Mutating a nanobody against a four helix bundle protein

The target is a four helix bundle protein from Chitinophagaceae: MFLKLNHQKLDVYDASQRLVFECYKLCKSLPPEERFGMISQVRRAALSIHLNISEGASRKSQTERKRYYEIARGSIVELDASLDVANSLNYIRKEDISDLGKAIIRCFQILSGLMR

The starting nanobody, numbered sequentially along its chain, is: QVQLVESGGGLVQAGGSLRLSCAASGNIYEILQVGWYRQTPGSQRELVATIDDEDEDDAGNTNYVDSVKGRFTISGDNAKNTVYLQMSSLKPEDTAVYYCNLIVLDEEEKRILQYWGQGTQVTVSS

Structure prediction before any mutation:
């Protein structure tokens, strides 16, 4: 009971660890010509999500935590947009990335709750 | 479980050079990123340099904070599980505790893991 807010911070940290794993797994299936294009963008956005969540969790100030969580949430939106492009180019199918989709939604929802 | 041990810090005069080392031991999974961060008392920890090691066929990509570009060089030796930070043209503003950081991919638990060293002090006198 007393640790419910701490669980949310741990839950988003854990979810973002899974999110980054799923992104790197996805990138192994993208075409090699995207190595310095979409692959680089997806990997960079994924690490940005996790590293900003990690940095935010270490801050004592709620104002500073929100700032890092805002950056992480923005990087989630950027990642999701990149996946839309990958799907439009037929690099991926939505059904093949359902675990990544679950991690994206979970991170976004928890971050939005922590920022209120 | 991974342990990171930094070494090579110390006192140096402005304009001088130091080479930091970070040795990793334990079960090293697939490496996603290694890097150096620094922190002064009362300030937030700052990224200094990273290597992104994305697959076996590519050289890693390096990134630097603007304030150290052209003065610091990050490099790695996979055979020794060691990452280095060569620091040149040191300024008093570079005085900080320097931390090694390692991010790995855990295929079994389907997550990434992040490890930090204990830090090594660098002091640059004018």
């Amino acid at each position: 009971m007393f640790l419910k807010l701490n669980h949310q911070k741990l839950d988003v940290y854990d979810a973002s660890q899974r999110l980054v794993f799923e992104c790197y797994k996805l990138c192994k299936s993208l075409p090699p010509e995207e190595r310095f294009g979409m692959i680089s963008q997806v990997r960079r956005a994924a690490l940005s999500i996790h590293l900003n969540i990690s940095e935010g969790a270490s801050r004592k100030s709620q104002t500073e935590r929100k700032r890092y969580y805002e950056i992480a949430r923005g990087s989630i939106v950027e990642l999701d947009a990149s996946l839309d492009v990958a799907n439009s180019l037929n690099y991926i199918r939505k059904e093949d990335i359902s675990d990544l989709g679950k991690a994206i939604i979970r991170c976004f929802q928890i971050l939005s709750g922590l920022m209120r | 479980q991974v342990q990171l041990v930094e070494s090579g810090g110390g006192l140096v005069q402005a304009g001088g050079s130091l080479r930091l080392s970070c040795a990793a031991s334990g079960n090293i999974y697939e490496i996603l990123q290694v890097g150096w961060y620094r922190q002064t008392p009362g300030s937030q920890r700052e990224l200094v340099a990273t290597i992104d090691d994305e697959d076996e066929d590519d050289a890693g990509n390096t990134n630097y904070v603007d304030s150290v570009k052209g003065r610091f060089t990050i490099s790695g030796d996979n055979a020794k599980n060691t990452v280095y930070l060569q620091m040149s043209s040191l300024k008093p503003e570079d005085t900080a505790v320097y931390y090694c950081n390692l991010i790995v991919l855990d295929e079994e638990e389907k997550r990434i893991l992040q490890y930090w060293g204990q830090g090594t002090q660098v002091t640059v006198s004018s």

All structures and binding outcomes here are a model's predictions, not laboratory measurements.

The first design mutates Lys110 to Asn and Ile112 to Thr in the binder's CDR3 loop. The predicted effect is strongly negative. In the starting complex, Lys110 lies against the target's Arg18 and Phe21. Ile112 rests on the target's Gln17, Val20 and His50, and its backbone hydrogen bonds to Gln17. With the polar replacements, the model cannot place the binder reliably. Lost nonpolar surface is a plausible cause, at either position or both. The starting sequence remains the current lead.

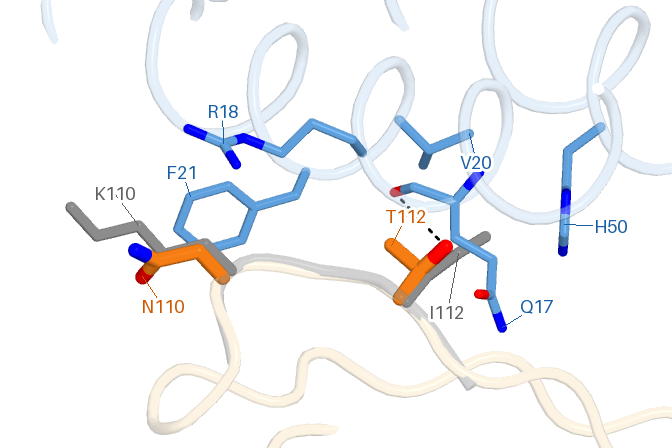
Ile112 to Thr and Lys110 to Asn, with old side chains in gray, new ones in orange, and the target's Gln17, Arg18, Val20, Phe21 and His50 in blue. Dashes in these pictures mark polar contacts in a single prediction; the description keeps to bonds found in a majority of the models.

Changing Ile103 to Val and Leu105 to Gln, also in CDR3, is predicted to destabilize the complex severely. Ile103 only grazes the target's Leu47 and Leu51, whereas Leu105 sits against the target's Phe21 and Tyr24. The mutant has no dependable binding geometry. A polar amide probably suits those rings poorly, although the two mutations are not tested apart.

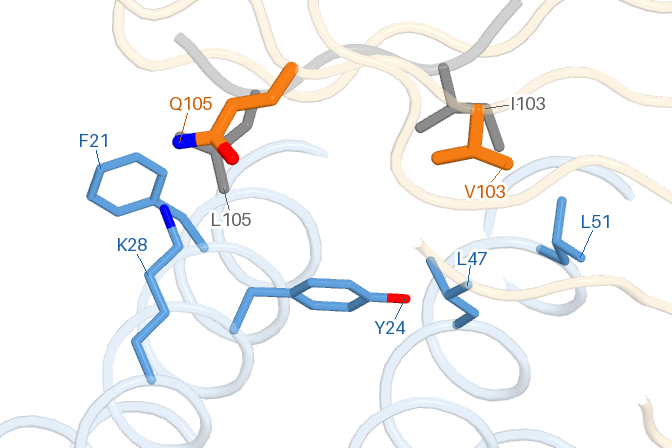
Leu105 to Gln and Ile103 to Val, with the target's Phe21, Tyr24, Lys28, Leu47 and Leu51.

Next come Arg111 to Ile and Ile112 to Leu in CDR3. Predicted affinity decreases sharply. Both original residues touch the target's Gln17, and the new pair leaves the binder's position uncertain. Leucine is about as hydrophobic as isoleucine but branches farther from the backbone, so shape may matter at 112. Losing the arginine could equally be responsible.

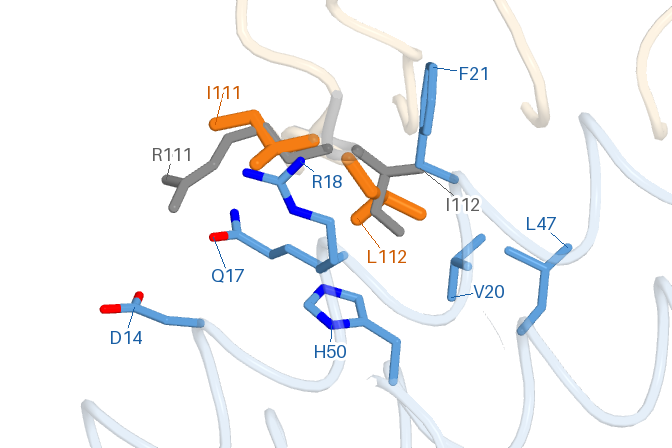
Ile112 to Leu and Arg111 to Ile, with target residues including Gln17, Arg18, Val20 and His50.

With Leu32 to Phe in CDR1 and Leu113 to Ser in CDR3, the nanobody is far less likely to bind, by the model. Leu32 leans on the target's Tyr24, while Leu113 hardly reaches the target's Gln17. No trustworthy complex emerges for the mutant. The ring may be too bulky beside Tyr24, though the serine could also contribute.

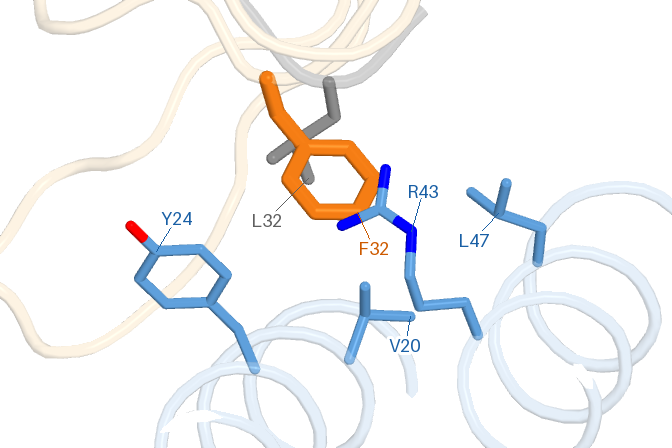
Leu32 to Phe, with the target's Val20, Tyr24, Arg43 and Leu47.

The next design carries one CDR3 mutation, Leu105 to Phe. The modelled interface deteriorates greatly. An aromatic ring might seem a natural partner for the target's Phe21 and Tyr24, yet leucine's contacts with them give way to an unsettled placement. Taken with the earlier glutamine, this suggests that the site needs a nonpolar side chain of about leucine's size and shape.

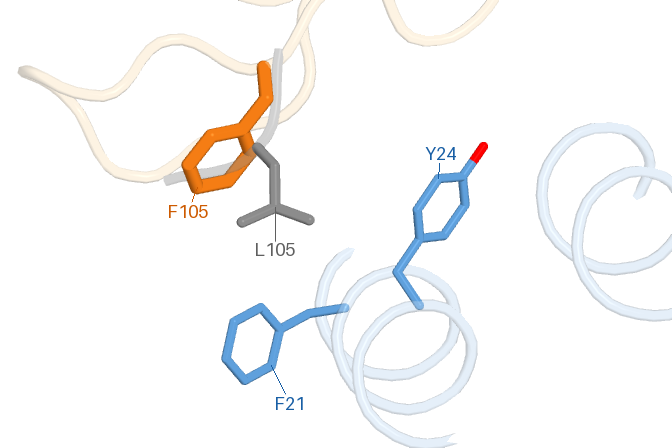
Leu105 to Phe, with the target's Phe21 and Tyr24.

Mutating Ile103 to Leu and Lys110 to His in CDR3 brings a large decrease in predicted affinity. The model no longer docks the binder with confidence, so the new contacts are unknown. Histidine may not reproduce the way lysine's flexible chain lies along the target's Arg18 and Phe21, but the altered branching near the target's Leu47 and Leu51 cannot be excluded.

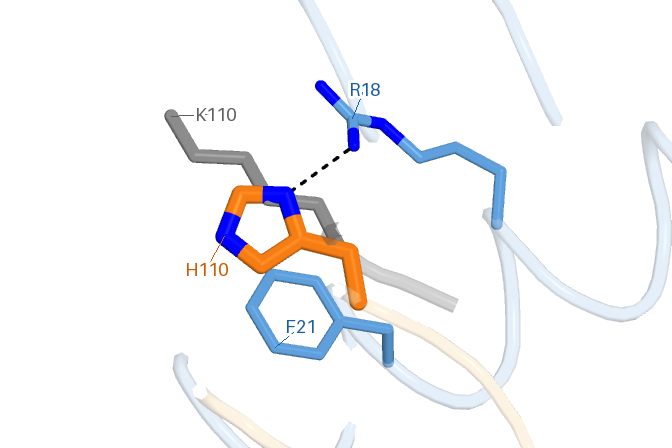
Lys110 to His, with the target's Arg18 and Phe21.

For Lys110 to Glu alone, the predicted effect is negative. Charge would argue for an acid beside the target's Arg18, but no reliable arrangement appears in which such a salt bridge could be seen. Lysine's longer hydrocarbon stretch against the target's Phe21 may count for more. The starting sequence is still the current lead.

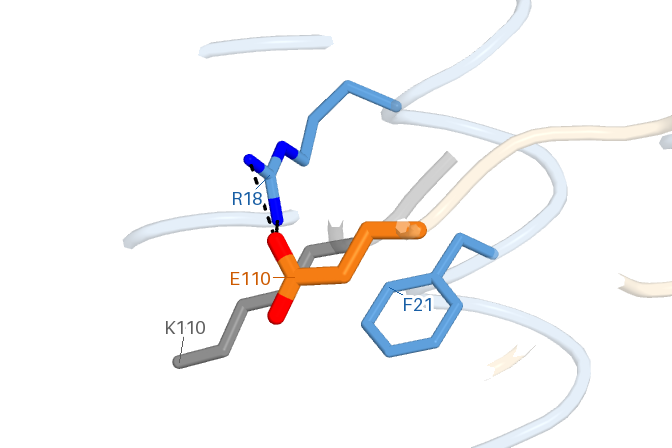
Lys110 to Glu, with the target's Arg18 and Phe21.

Another design pairs Gln33 to Phe in CDR1 with Ile112 to Val in CDR3. Predicted affinity increases. Where Gln33 only brushes the target's Leu47, Phe33 covers both Leu47 and Leu51, a good chemical match for a nonpolar ring. Val112 gives up the target's His50 but keeps the packing on Gln17 and Val20 and the backbone hydrogen bonds.

Elsewhere, the binder's Ile103 settles onto the target's Leu51, and its Gln114 hydrogen bonds to the target's His50 and Ser54, while its framework Gln44 loses a hydrogen bond to the target's Tyr68. Neither mutation can take sole credit, and both enter the current lead.

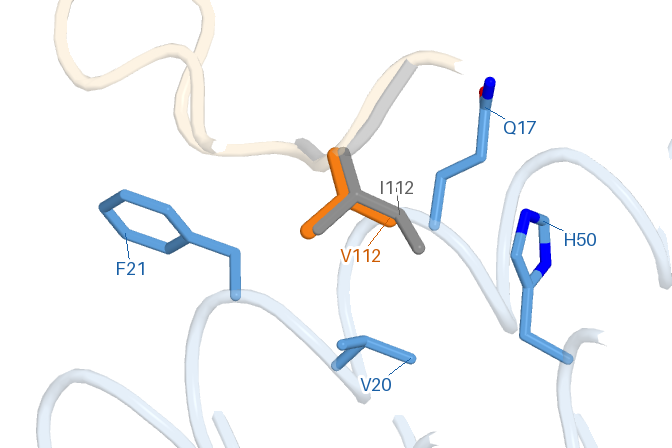
Ile112 to Val, with the target's Gln17, Val20, Phe21 and His50.

On this background, Ile103 to Phe and Asp106 to Val in CDR3 are predicted to destabilize the complex greatly. Phe103 extends from the target's Leu51 to His50, while residue 106 only skims the target's Phe21 either way. The binder's Gln114 trades its hydrogen bonds with the target's His50 and Ser54 for one with Tyr13. The binder's Val112 loses its packing on the target's Gln17, and its Lys110 approaches the like-charged target Arg18. The larger ring may displace its neighbours, at a cost that a new contact between binder Asp55 and target Arg35 does not repay.

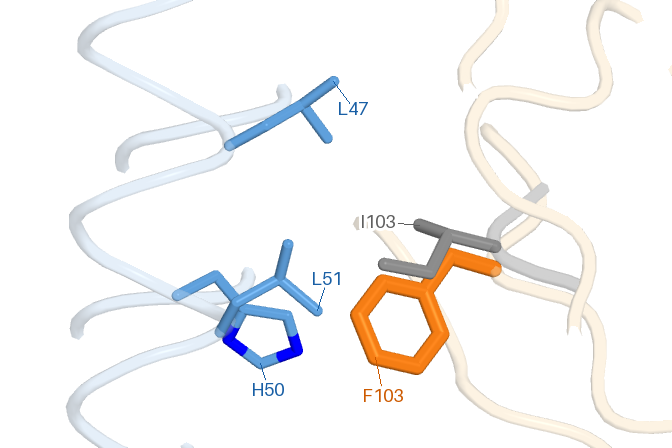
Ile103 to Phe, with the target's Leu47, His50 and Leu51.

Leu32 to Tyr in CDR1, together with Leu113 to Ile in CDR3, makes binding much less likely, by the model. Leu32's packing on the target's Tyr24 and Leu113's faint contact with the target's Gln17 give way to a complex too uncertain to interpret. Both designs with an aromatic residue at 32 behave this way, which hints at crowding, although each carries a second mutation.

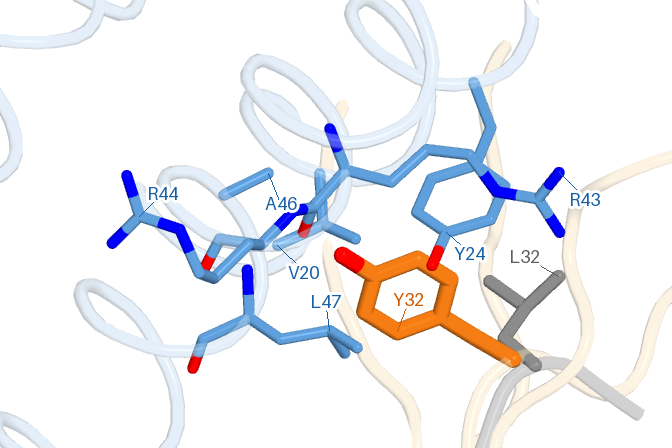
Leu32 to Tyr laid onto the current lead's pose, with target residues including Val20, Tyr24, Arg43 and Leu47.

The following design changes Lys110 to Trp and Leu113 to Ser in CDR3. Predicted affinity decreases. Trp110 stays on the target's Phe21 but exchanges packing on Arg18 for a backbone hydrogen bond. Ser113, like the leucine, scarcely meets the target's Gln17, and the binder's Arg45 gains a salt bridge with the target's Glu55. These contacts do not clearly explain the decline. The current lead keeps Lys110 and Leu113.

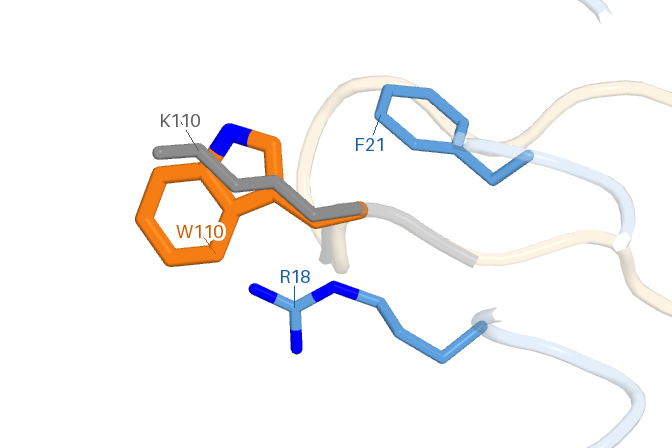
Lys110 to Trp, with the target's Arg18 and Phe21.

Now consider Glu30 to Arg in CDR1 with Asp52 to Glu in CDR2. The predicted effect is positive. Glu30 forms a salt bridge with the target's Lys28, whereas Arg30 lies against the target's Tyr24, close to the like charge of Arg43. Glu52, one methylene longer than aspartate, turns a marginal contact with the target's Leu47 into packing. The added packing may outweigh the apparent electrostatic cost, though each mutation's share is unknown. Both are carried forward.

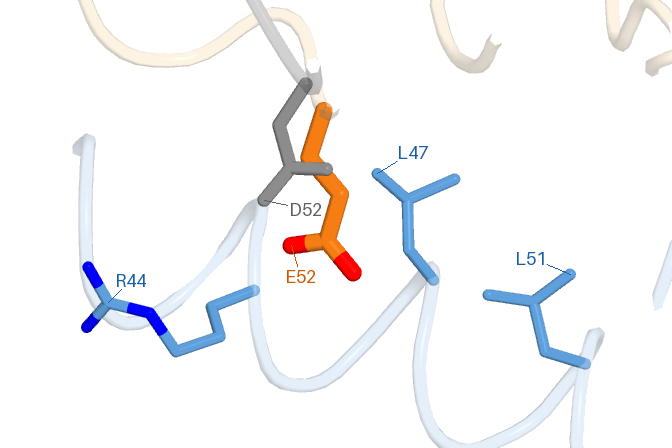
Asp52 to Glu, with the target's Arg44, Leu47 and Leu51.

Mutating Phe33 to Trp in CDR1 leaves predicted affinity essentially unchanged. In the current lead, Phe33 rests on the target's Leu51. The larger indole spans Leu47 as well, and the binder's Glu54 gains a backbone hydrogen bond to the target's Arg43. Phenylalanine apparently supplies enough nonpolar surface already, and it stays.

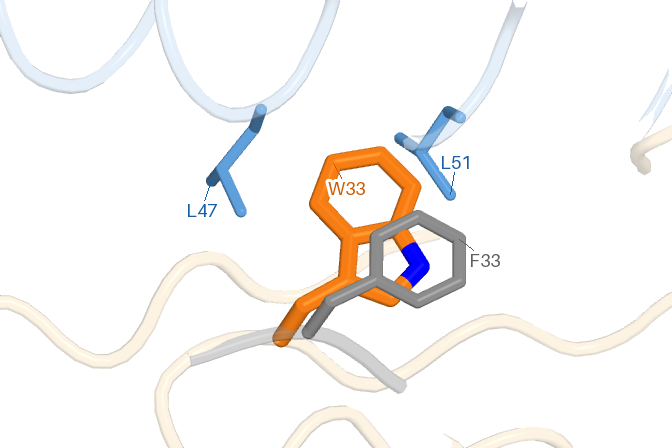
Phe33 to Trp, with the target's Leu47 and Leu51.

The single CDR1 mutation Leu32 to Val is predicted to stabilize the complex. Valine keeps leucine's contact with the target's Tyr24, and the new interactions arise elsewhere. The binder's Asp53 forms a salt bridge with the target's Arg35 and a hydrogen bond with Ser40, and the binder's Arg45 makes a backbone hydrogen bond to the target's Arg59. A smaller side chain may let the nanobody seat more closely, which also fits the results with phenylalanine and tyrosine here. Val32 joins the current lead.

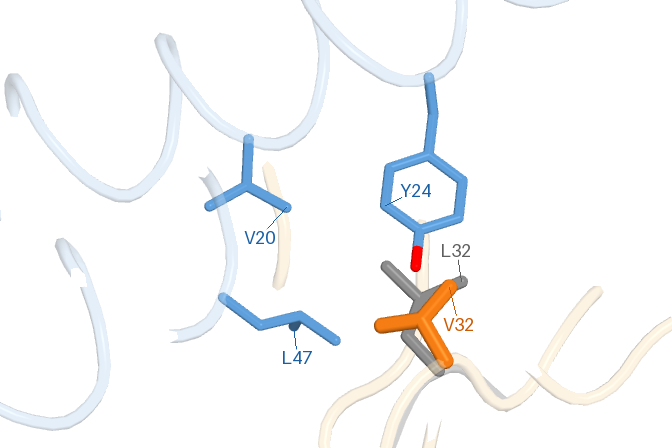
Leu32 to Val, with the target's Val20, Tyr24 and Leu47.

With Glu54 to Ile in CDR2 and Gln114 to Thr in CDR3, the modelled interface improves. Glu54 only grazes the target's Arg35 and Arg43, and Ile54 grazes Arg43 alone. Thr114 gives up glutamine's hydrogen bonds to the target's His50 and Ser54, making just faint contact with Tyr13 and His50. The bond from binder Arg45 to target Arg59 also disappears. The contacts do not account for this gain, a reminder that more hydrogen bonds need not mean a better design. Both mutations are kept.

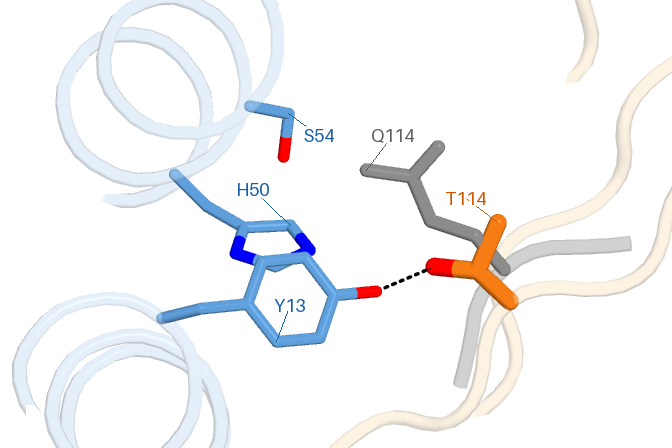
Gln114 to Thr, with the target's Tyr13, His50 and Ser54.

That design is the best overall, with predicted binding far better than at the start. It carries Glu30 to Arg, Leu32 to Val, Gln33 to Phe, Asp52 to Glu, Glu54 to Ile, Ile112 to Val and Gln114 to Thr.

Its sequence is: QVQLVESGGGLVQAGGSLRLSCAASGNIYRIVFVGWYRQTPGSQRELVATIEDIDEDDAGNTNYVDSVKGRFTISGDNAKNTVYLQMSSLKPEDTAVYYCNLIVLDEEEKRVLTYWGQGTQVTVSS

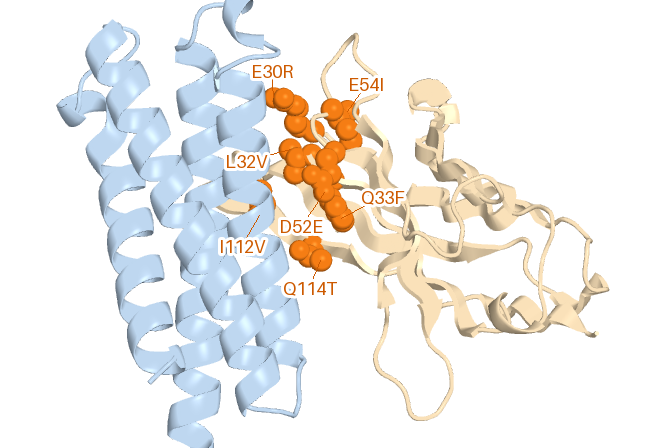
The whole final complex, with the target in pale blue, the binder in pale orange and the side chains that differ from the start as orange spheres.

Against this target, the predictions favor nonpolar side chains of carefully matched size. On the binder, that means a small valine at 32 against the target's Tyr24, leucine at 105 against the target's Phe21 and Tyr24, and an aromatic ring at 33 over the target's Leu51, where phenylalanine suffices. At binder position 112 they favor a nonpolar, beta-branched residue that touches the target's Val20 while its backbone bonds to Gln17.

Around this core, the favored binder lays the long chains of Arg30, Lys110 and Arg111 on the target's Tyr24, Phe21 and Gln17, respectively. Its acidic Asp53, Asp55 and Asp58 meet the target's basic patch of Arg35 and Arg43, its Glu107 pairs with the target's Lys28, and its Gln44 contacts the target's Ser58 and Arg59, although these five binder positions are untested by mutation.

The predictions disfavor phenylalanine at binder position 105 and glutamate at 110. On the weaker evidence of paired mutations, they also disfavor aromatic rings at 32 and 103, polar residues at 105 and 112, and the other replacements tried for Lys110.